# Fitting a minibinder to RlpA

This site on the probable endolytic peptidoglycan transglycosylase RlpA poses a mixed chemical problem: leucine and aromatic side chains lie among arginines and very small residues, so a partner must accommodate nonpolar surface, charge and backbone together.

Target sequence: MRLALGGSPVSSCDSGHLVSLEAVHPYEVSLARASWYGGRWNGRLTANGEIYDEMSLTAAHRTLPFGSVVRVTNLLSGKQVVVRINNRGPYIAGREIDLSRAAAEAIGLIRSGVGDVAIEVMKSCR

Starting 88-residue minibinder: MTERERKILELGKRLLEERGIRYRILGIEFAENPEGNPVYALNALDENRDETIQILFILKDGKVKIAIQSETIVEEFEISEEELEAVV

Here is the predicted structure of the unmutated complex.
């Protein structure tokens, strides 16, 4: 079962499969390690050509299509945030997602810098 | 791989070599930025620094804006689209 999340401001993908809070597939949850972007990145270009805005809820991922919407749960805090994929990386072994500052703050990841998360794909763009 | 993607890849490799960077190509990807302009993203591992380096190629109005970015490097400059198409 696919899910679609409405309300995406950037849409090169409008498949209509996304529903706001439901995962794309019930069993498409992956365990991962997350980090977040330092402030020196604010204002730089992302891999899809956007300007990284540390206050926006966005993330970098190696393979998810740009525009994909994922829910990230900090396994330590239990807090969740929904982000849109607009960048690539991290290419460091053992790291699967880099969150914007705002997204990291939302799930209590700022201080630790790195943490274990669950990633649920809510909308996958092509 | 499209012919333009091939030229982007070749140019990206040259840019890295010119800067003395040992690299491994991780991938090249096409996107459109919010203005609708084509963007090519070349991702590579900078083996000297053990960090990812990204080269963006943004095509707008007959020009190619090039941004080379990593934790340690930030460079931006422009070439013409004709210069890109001339890459062999």
């Amino acid at each position: 079962m696919r899910l679609a999340l409405g309300g995406s401001p950037v849409s090169s993908c409008d498949s209509g499969h996304l529903v706001s809070l439901e995962a794309v597939h019930p069993y498409e949850v992956s365990l991962a390690r997350a980090s977040w972007y330092g402030g020196r990145w604010n204002g730089r270009l992302t891999a899809n050509g956007e300007i990284y805005d540390e206050m926006s809820l966005t993330a970098a991922h190696r393979t998810l299509p740009f525009g994909s919407v994922v829910r990230v749960t900090n396994l330590l805090s239990g807090k969740q945030v929904v982000v849109r994929i607009n960048n690539r990386g991290p290419y460091i072994a053992g790291r699967e997602i880099d969150l914007s500052r705002a997204a990291a703050e939302a799930i209590g990841l700022i201080r630790s810098g790195v943490g274990d998360v669950a990633i649920e794909v809510m909308k996958s763009c092509r | 791989m499209t012919e333009r993607e091939r030229k982007i890849l070749e140019l990206g490799k040259r840019l890295l070599e010119e800067r003395g960077i040992r690299y491994r190509i991780l991938g090249i990807e096409f996107a459109e930025n919010p203005e609708g302009n084509p963007v090519y993203a070349l991702n590579a591992l900078d083996e000297n620094r053990d960090e990812t380096i990204q080269i963006l190629f943004i095509l707008k109005d007959g020009k190619v804006k090039i941004a080379i970015q990593s934790e340690t490097i930030v460079e931006e400059f422009e070439i013409s689209e004709e210069e890109l198409e001339a890459v062999v």

All structures and outcomes here were computed, and none was tested experimentally. Residues belong to the binder unless assigned to the target.

## L56F, S70E, E71Y

Relative to the starting design, these substitutions were likely detrimental to binding. L56, in strand 3, had packed against target L45 and A47, while the S70 backbone hydrogen-bonded to target R44 and neighboring E71 made only glancing contact. No reliable pose emerged, leaving the cause open.

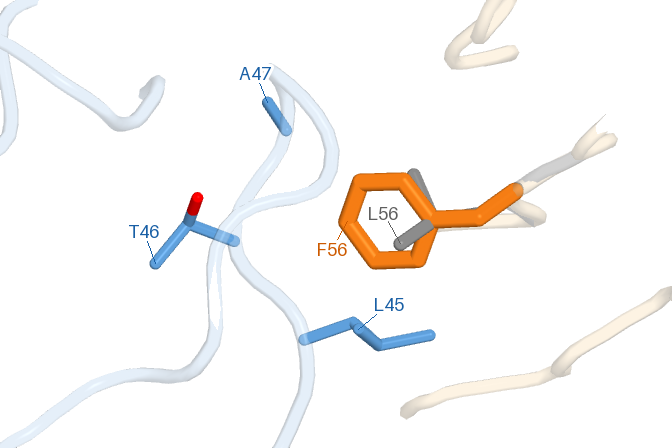
L56F overlaid on the earlier pose beside target L45, T46 and A47, with the old side chain gray, the new orange and the target blue. Dashes in these pictures mark polar contacts in a single prediction; the discussion ignores those that don't recur across predictions.

## P34D, Q54R, I73V

The predicted effect on binding was unfavorable. Loop residue P34 had rested on target E50; Q54 and I73 were marginal. The placement became uncertain, but aspartate near target E50 and arginine near target R88 could both have introduced repulsion.

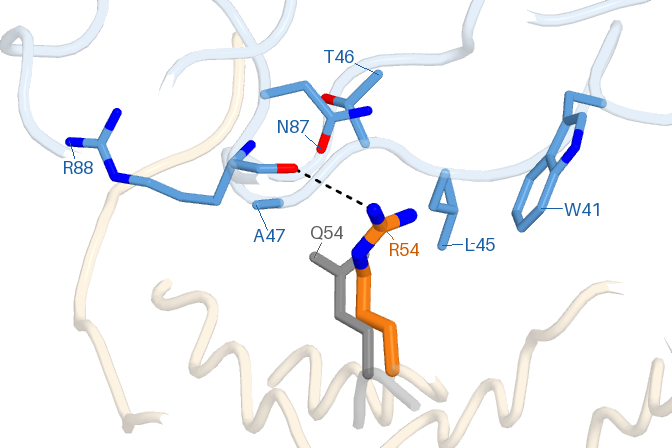
Q54R with target W41, L45, A47, N87 and R88.

## P34K, T52E, E71Q

With these substitutions, the modelled association seemed to hold, though the running best stayed unchanged. Without a dependable pose, I could not tell whether P34's contact with target E50, or T52's with target Y91, had been replaced.

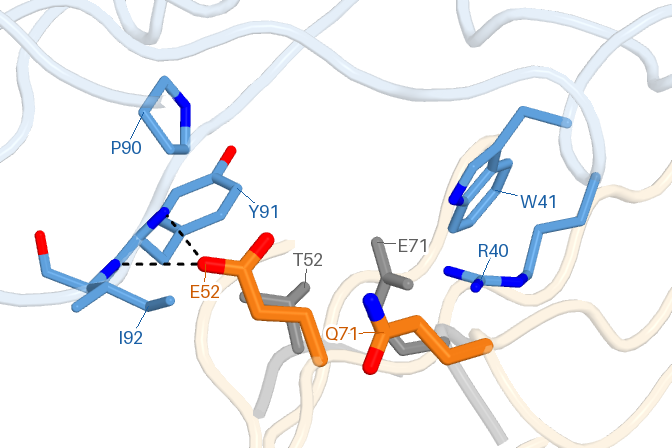
T52E and E71Q with target R40, W41, Y91 and I92.

## A31S, T52S, A67L

The expected effect on affinity was beneficial, making this the running best. S31 kept alanine's contacts with target N48 and F66, while S52 only grazed target Y91. In strand 4, L67 reached target L45, which alanine had scarcely met. That nonpolar contact may have helped, but it was not isolated.

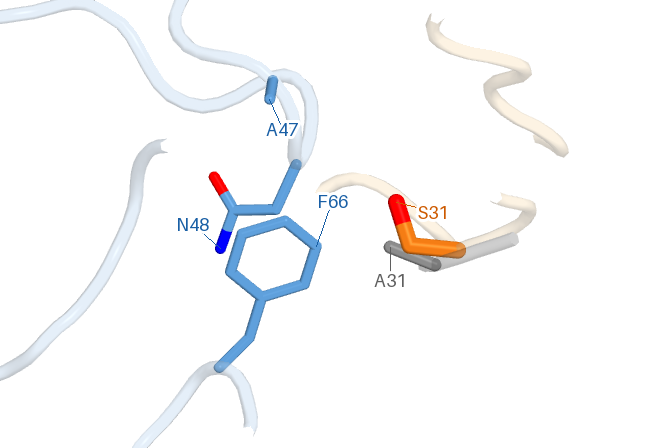
A31S with target A47, N48 and F66.

## E29Y, P34S, L56Y

In prediction, this set hurt binding badly and left no trustworthy pose. E29, in strand 1, had packed on target F66 and formed a salt bridge with target R88, which tyrosine cannot do. The design also replaced P34 and put a bulky ring where L56 had met target L45.

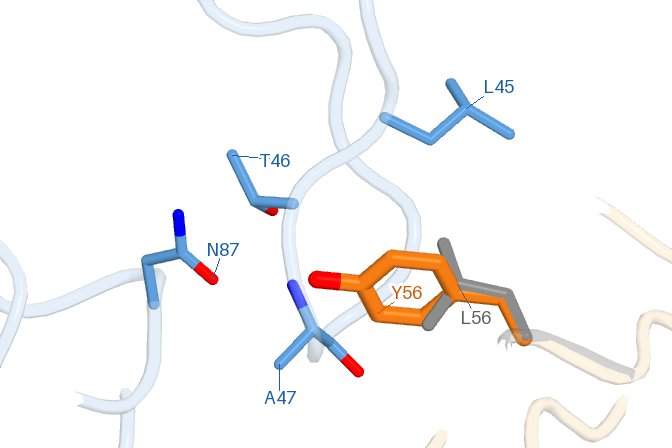
L56Y overlaid on the earlier pose near target L45, T46, A47 and N87.

## N43Q, Q54Y

Predicted binding deteriorated sharply after these substitutions. N43, in strand 2, had lain against target Y91, and Q54 now against target A47. Tyrosine may have been too large there, although no clear pose supported that inference.

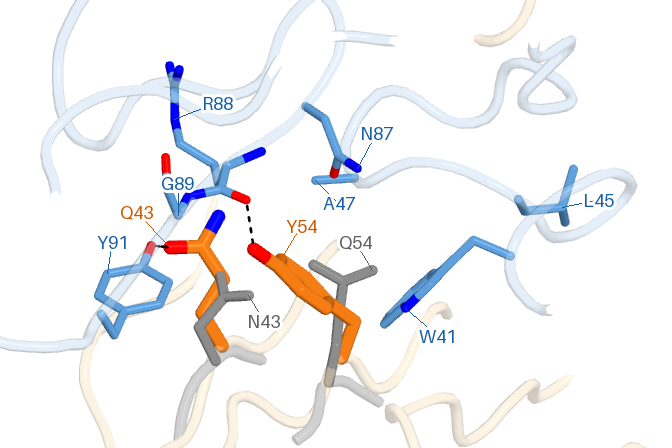
Q54Y and N43Q with target A47, N87, R88 and Y91.

## V39M, D50E, L56A

This combination was likely detrimental to binding, and its pose was unresolved. V39 had touched target G49, while D50 merely brushed target I92. Truncating L56 plausibly gave up its hydrophobic packing on target L45.

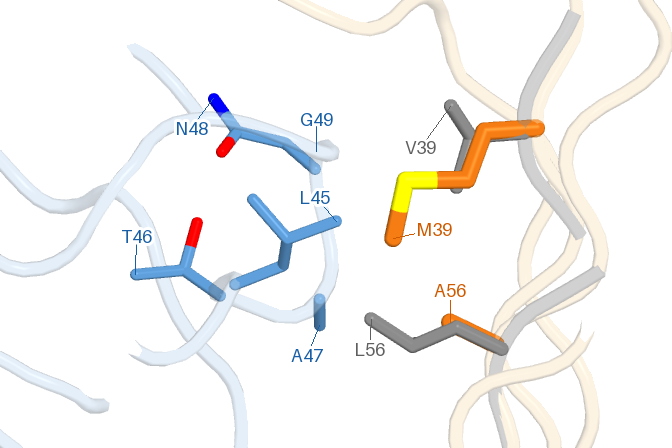
V39M and L56A overlaid on the earlier pose along target L45 to G49.

## E29A, N33V, S70G

The computed effect on binding was strongly unfavorable, with no credible placement. Alanine removed the carboxylate that paired with target R88, and valine replaced N33 against target G49. Glycine could still offer S70's backbone hydrogen bond to target R44, but might have loosened the loop.

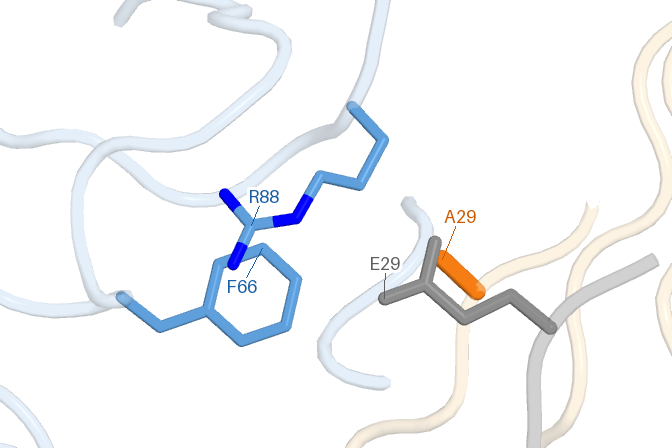
E29A with target F66 and R88.

## S31T, N33Y, L45M

Here the modelled association deteriorated greatly, leaving the pose uncertain. The binder's own L45 had no persistent target contact. S31 had fitted against target N48 and F66, and N33 against target G49, so enlarging both may have crowded strand 1.

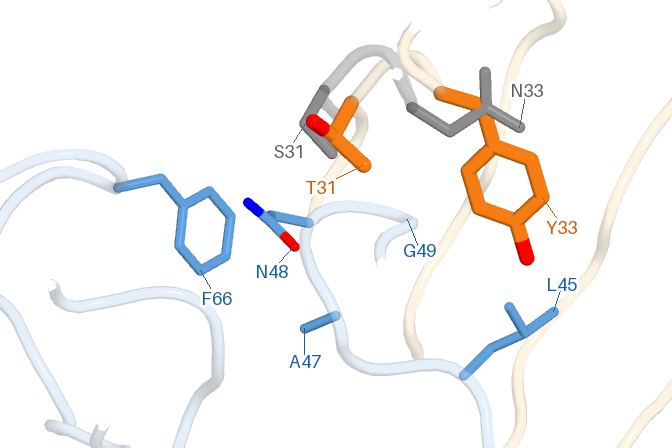
S31T and N33Y with target N48, G49 and F66.

## D50E, I58L

The predicted effect on affinity was beneficial, and this became the running best. E50 lost aspartate's faint contact with target I92, while L58 skimmed target L45 just as isoleucine had. The contacts did not explain the gain.

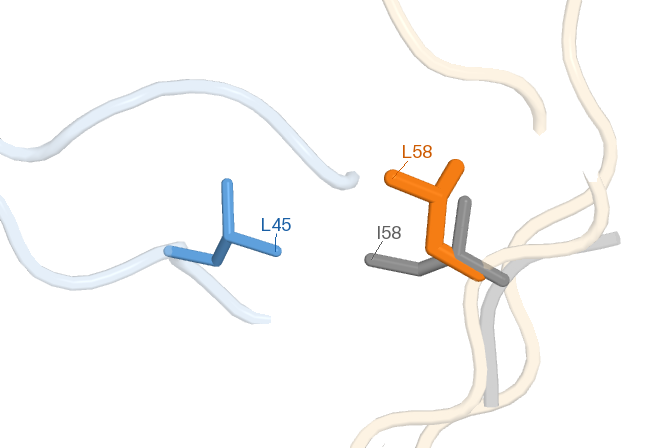
I58L beside target L45.

## A41I, L56V

This pair seemed to hurt computed binding severely, and no firm pose remained. A41, in strand 2, had sat against target A47, perhaps leaving little room for isoleucine. Valine also shortened the reach of position 56 toward target L45.

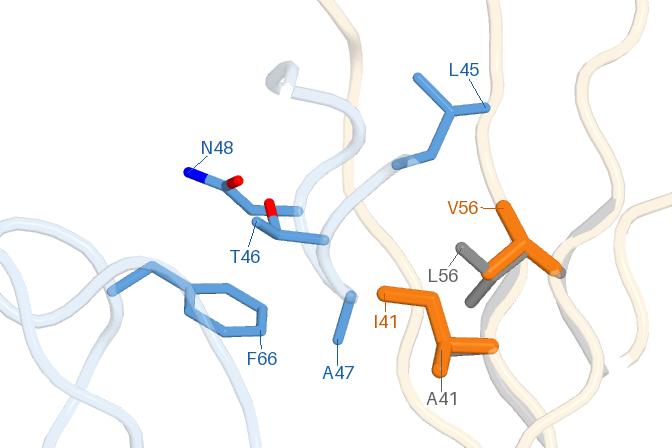
L56V and A41I overlaid on the earlier pose near target L45, A47 and F66.

## S31A, L58M, E71W

Predicted binding fell steeply after these substitutions, without a convincing pose. By now E71 packed on target W41 and hydrogen-bonded to it, with a backbone hydrogen bond to target R40. Tryptophan could have disrupted this, though changes at S31 (against target N48 and F66) and the marginal L58 confounded the reading.

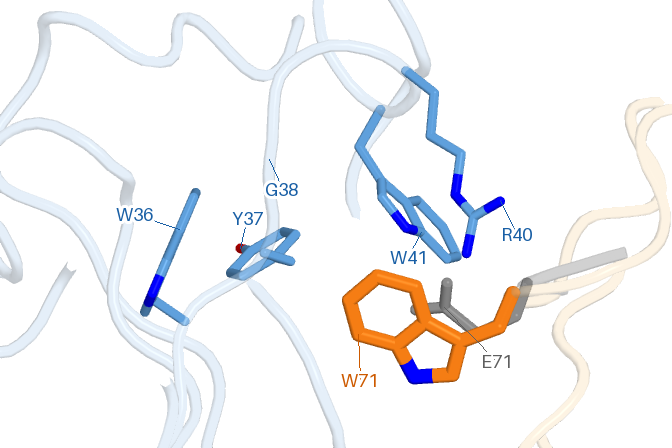
E71W with target Y37, G38, R40 and W41.

## E29W, V74W

These substitutions were likely very detrimental to binding. Tryptophan removed E29's charge opposite target R88, and added bulk in strand 5 where V74 had only grazed target R44. The binder could not be placed reliably.

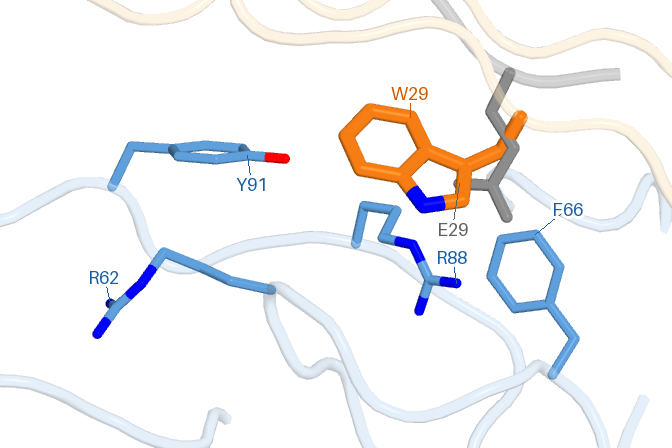
E29W with target R62, F66, R88 and Y91.

## N43Q, V74E

The predicted effect on binding was strongly favorable, giving a new running best. Q43 kept target Y91 and reached target R88. E74 packed on target R44 and formed a salt bridge with it, although Q69 lost contact with target W41. Charge complementarity was an attractive explanation, but neither substitution was tested alone. N43Q's earlier poor showing may have reflected its partner, Q54Y.

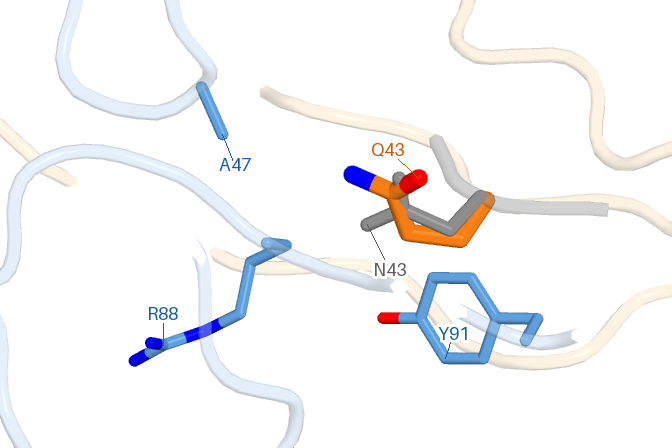
N43Q with target A47, R88 and Y91.

## E29D, N33P, A41V

The modelled association weakened greatly, with no settled pose. Aspartate kept E29's charge but shortened its reach toward target R88. Proline removed a strand's backbone NH beside target G49, and valine added bulk against target A47. Any could have been responsible.

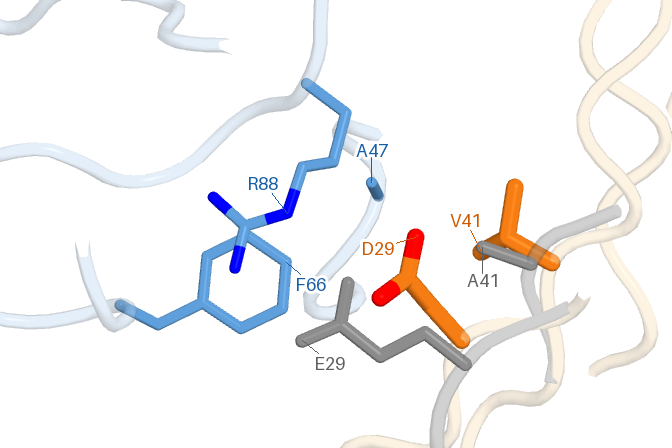
E29D and A41V overlaid on the earlier pose near target A47, F66 and R88.

## N33E, L67I, E71A

The expected effect on affinity was severely detrimental, and the pose was doubtful. Alanine could not keep E71's side-chain hydrogen bond to target W41. The design also put a charge against target G49 and changed the branching of L67, which had packed on target L45.

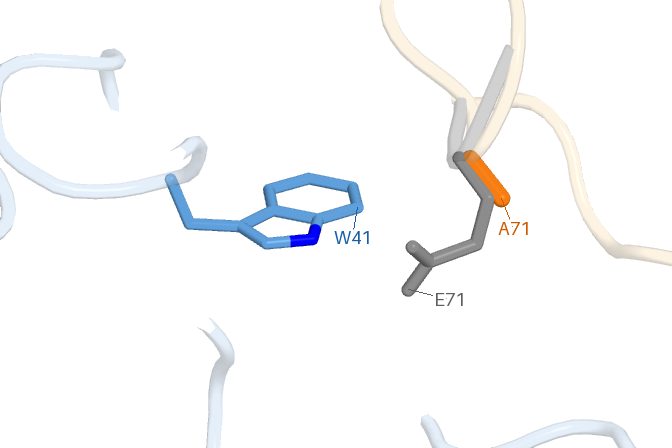
E71A overlaid on the earlier pose beside target W41.

## V39I, L67A, E74D

This set seemed to help predicted binding and became the running best. I39 kept target N48 and G49 and reached target L45, which A67 gave up. D74 preserved the salt bridge to target R44. Elsewhere, L56 gained target T46 and A47 and L58 gained target L45, while S31 lost target N48 and E71 lost target W41. Packing around the target's leucine had apparently been redistributed, making L67 dispensable.

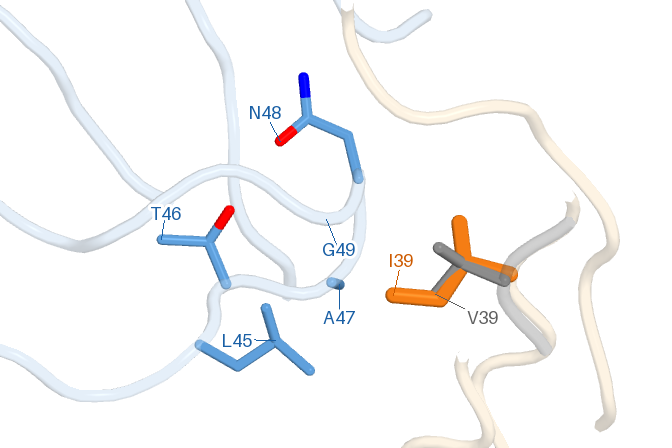
V39I along target L45 to G49.

## I39T, A41V

Computed binding deteriorated sharply, and the pose shifted. The smaller, polar T39 kept target N48 and G49 but lost target L45; V41 still touched target A47. N33 and Q43 gained hydrogen bonds to the target's G49 backbone and Y91, and K65 reached target L45. However, L26, Q54 and Q69 lost packing on target Y91, A47 and R44, respectively. The new hydrogen bonds apparently did not compensate.

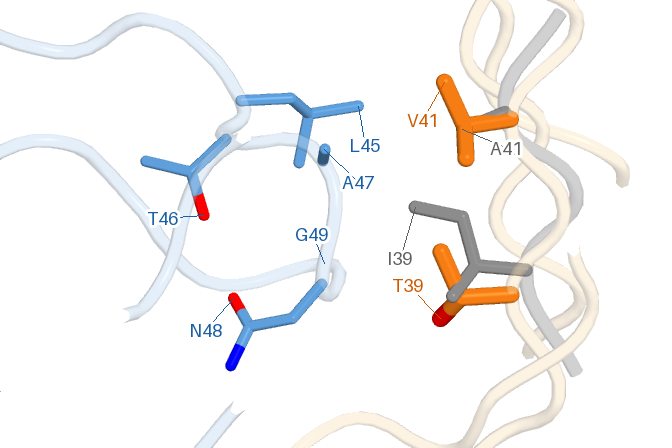
I39T and A41V along target L45 to G49.

## What the predictions favor

The overall best design carried A31S, V39I, N43Q, D50E, T52S, I58L and V74D. It had a confidently modelled interface and was predicted to bind far better than the start.

Final sequence: MTERERKILELGKRLLEERGIRYRILGIEFSENPEGNPIYALQALDENREESIQILFLLKDGKVKIAIQSETIDEEFEISEEELEAVV

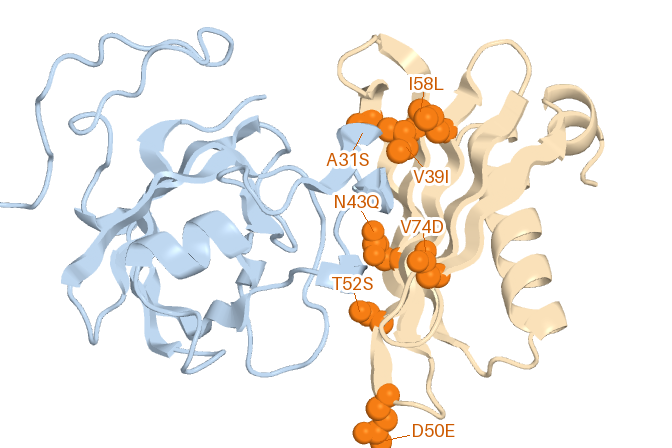
The final complex, target pale blue and binder pale orange, with side chains that differ from the start as orange spheres.

The predictions favor aliphatic side chains around target L45, supplied by I39, L56 and L58, with small residues at 41 against target A47 and at 31 against target F66. They favor carboxylates facing the target's arginines: E29 for R88, E71 for R40, and aspartate or glutamate at 74 for R44. L26, Q43 and S52 covered target Y91, while Q54, Q69 and the S70 backbone hydrogen-bonded to target N87, the L45 backbone and R44, respectively.

Every design that replaced E29, N33 or L56, or enlarged A41, fared worse, as did every design introducing an aromatic residue. Because substitutions always came in groups, these are patterns to avoid rather than proven individual effects.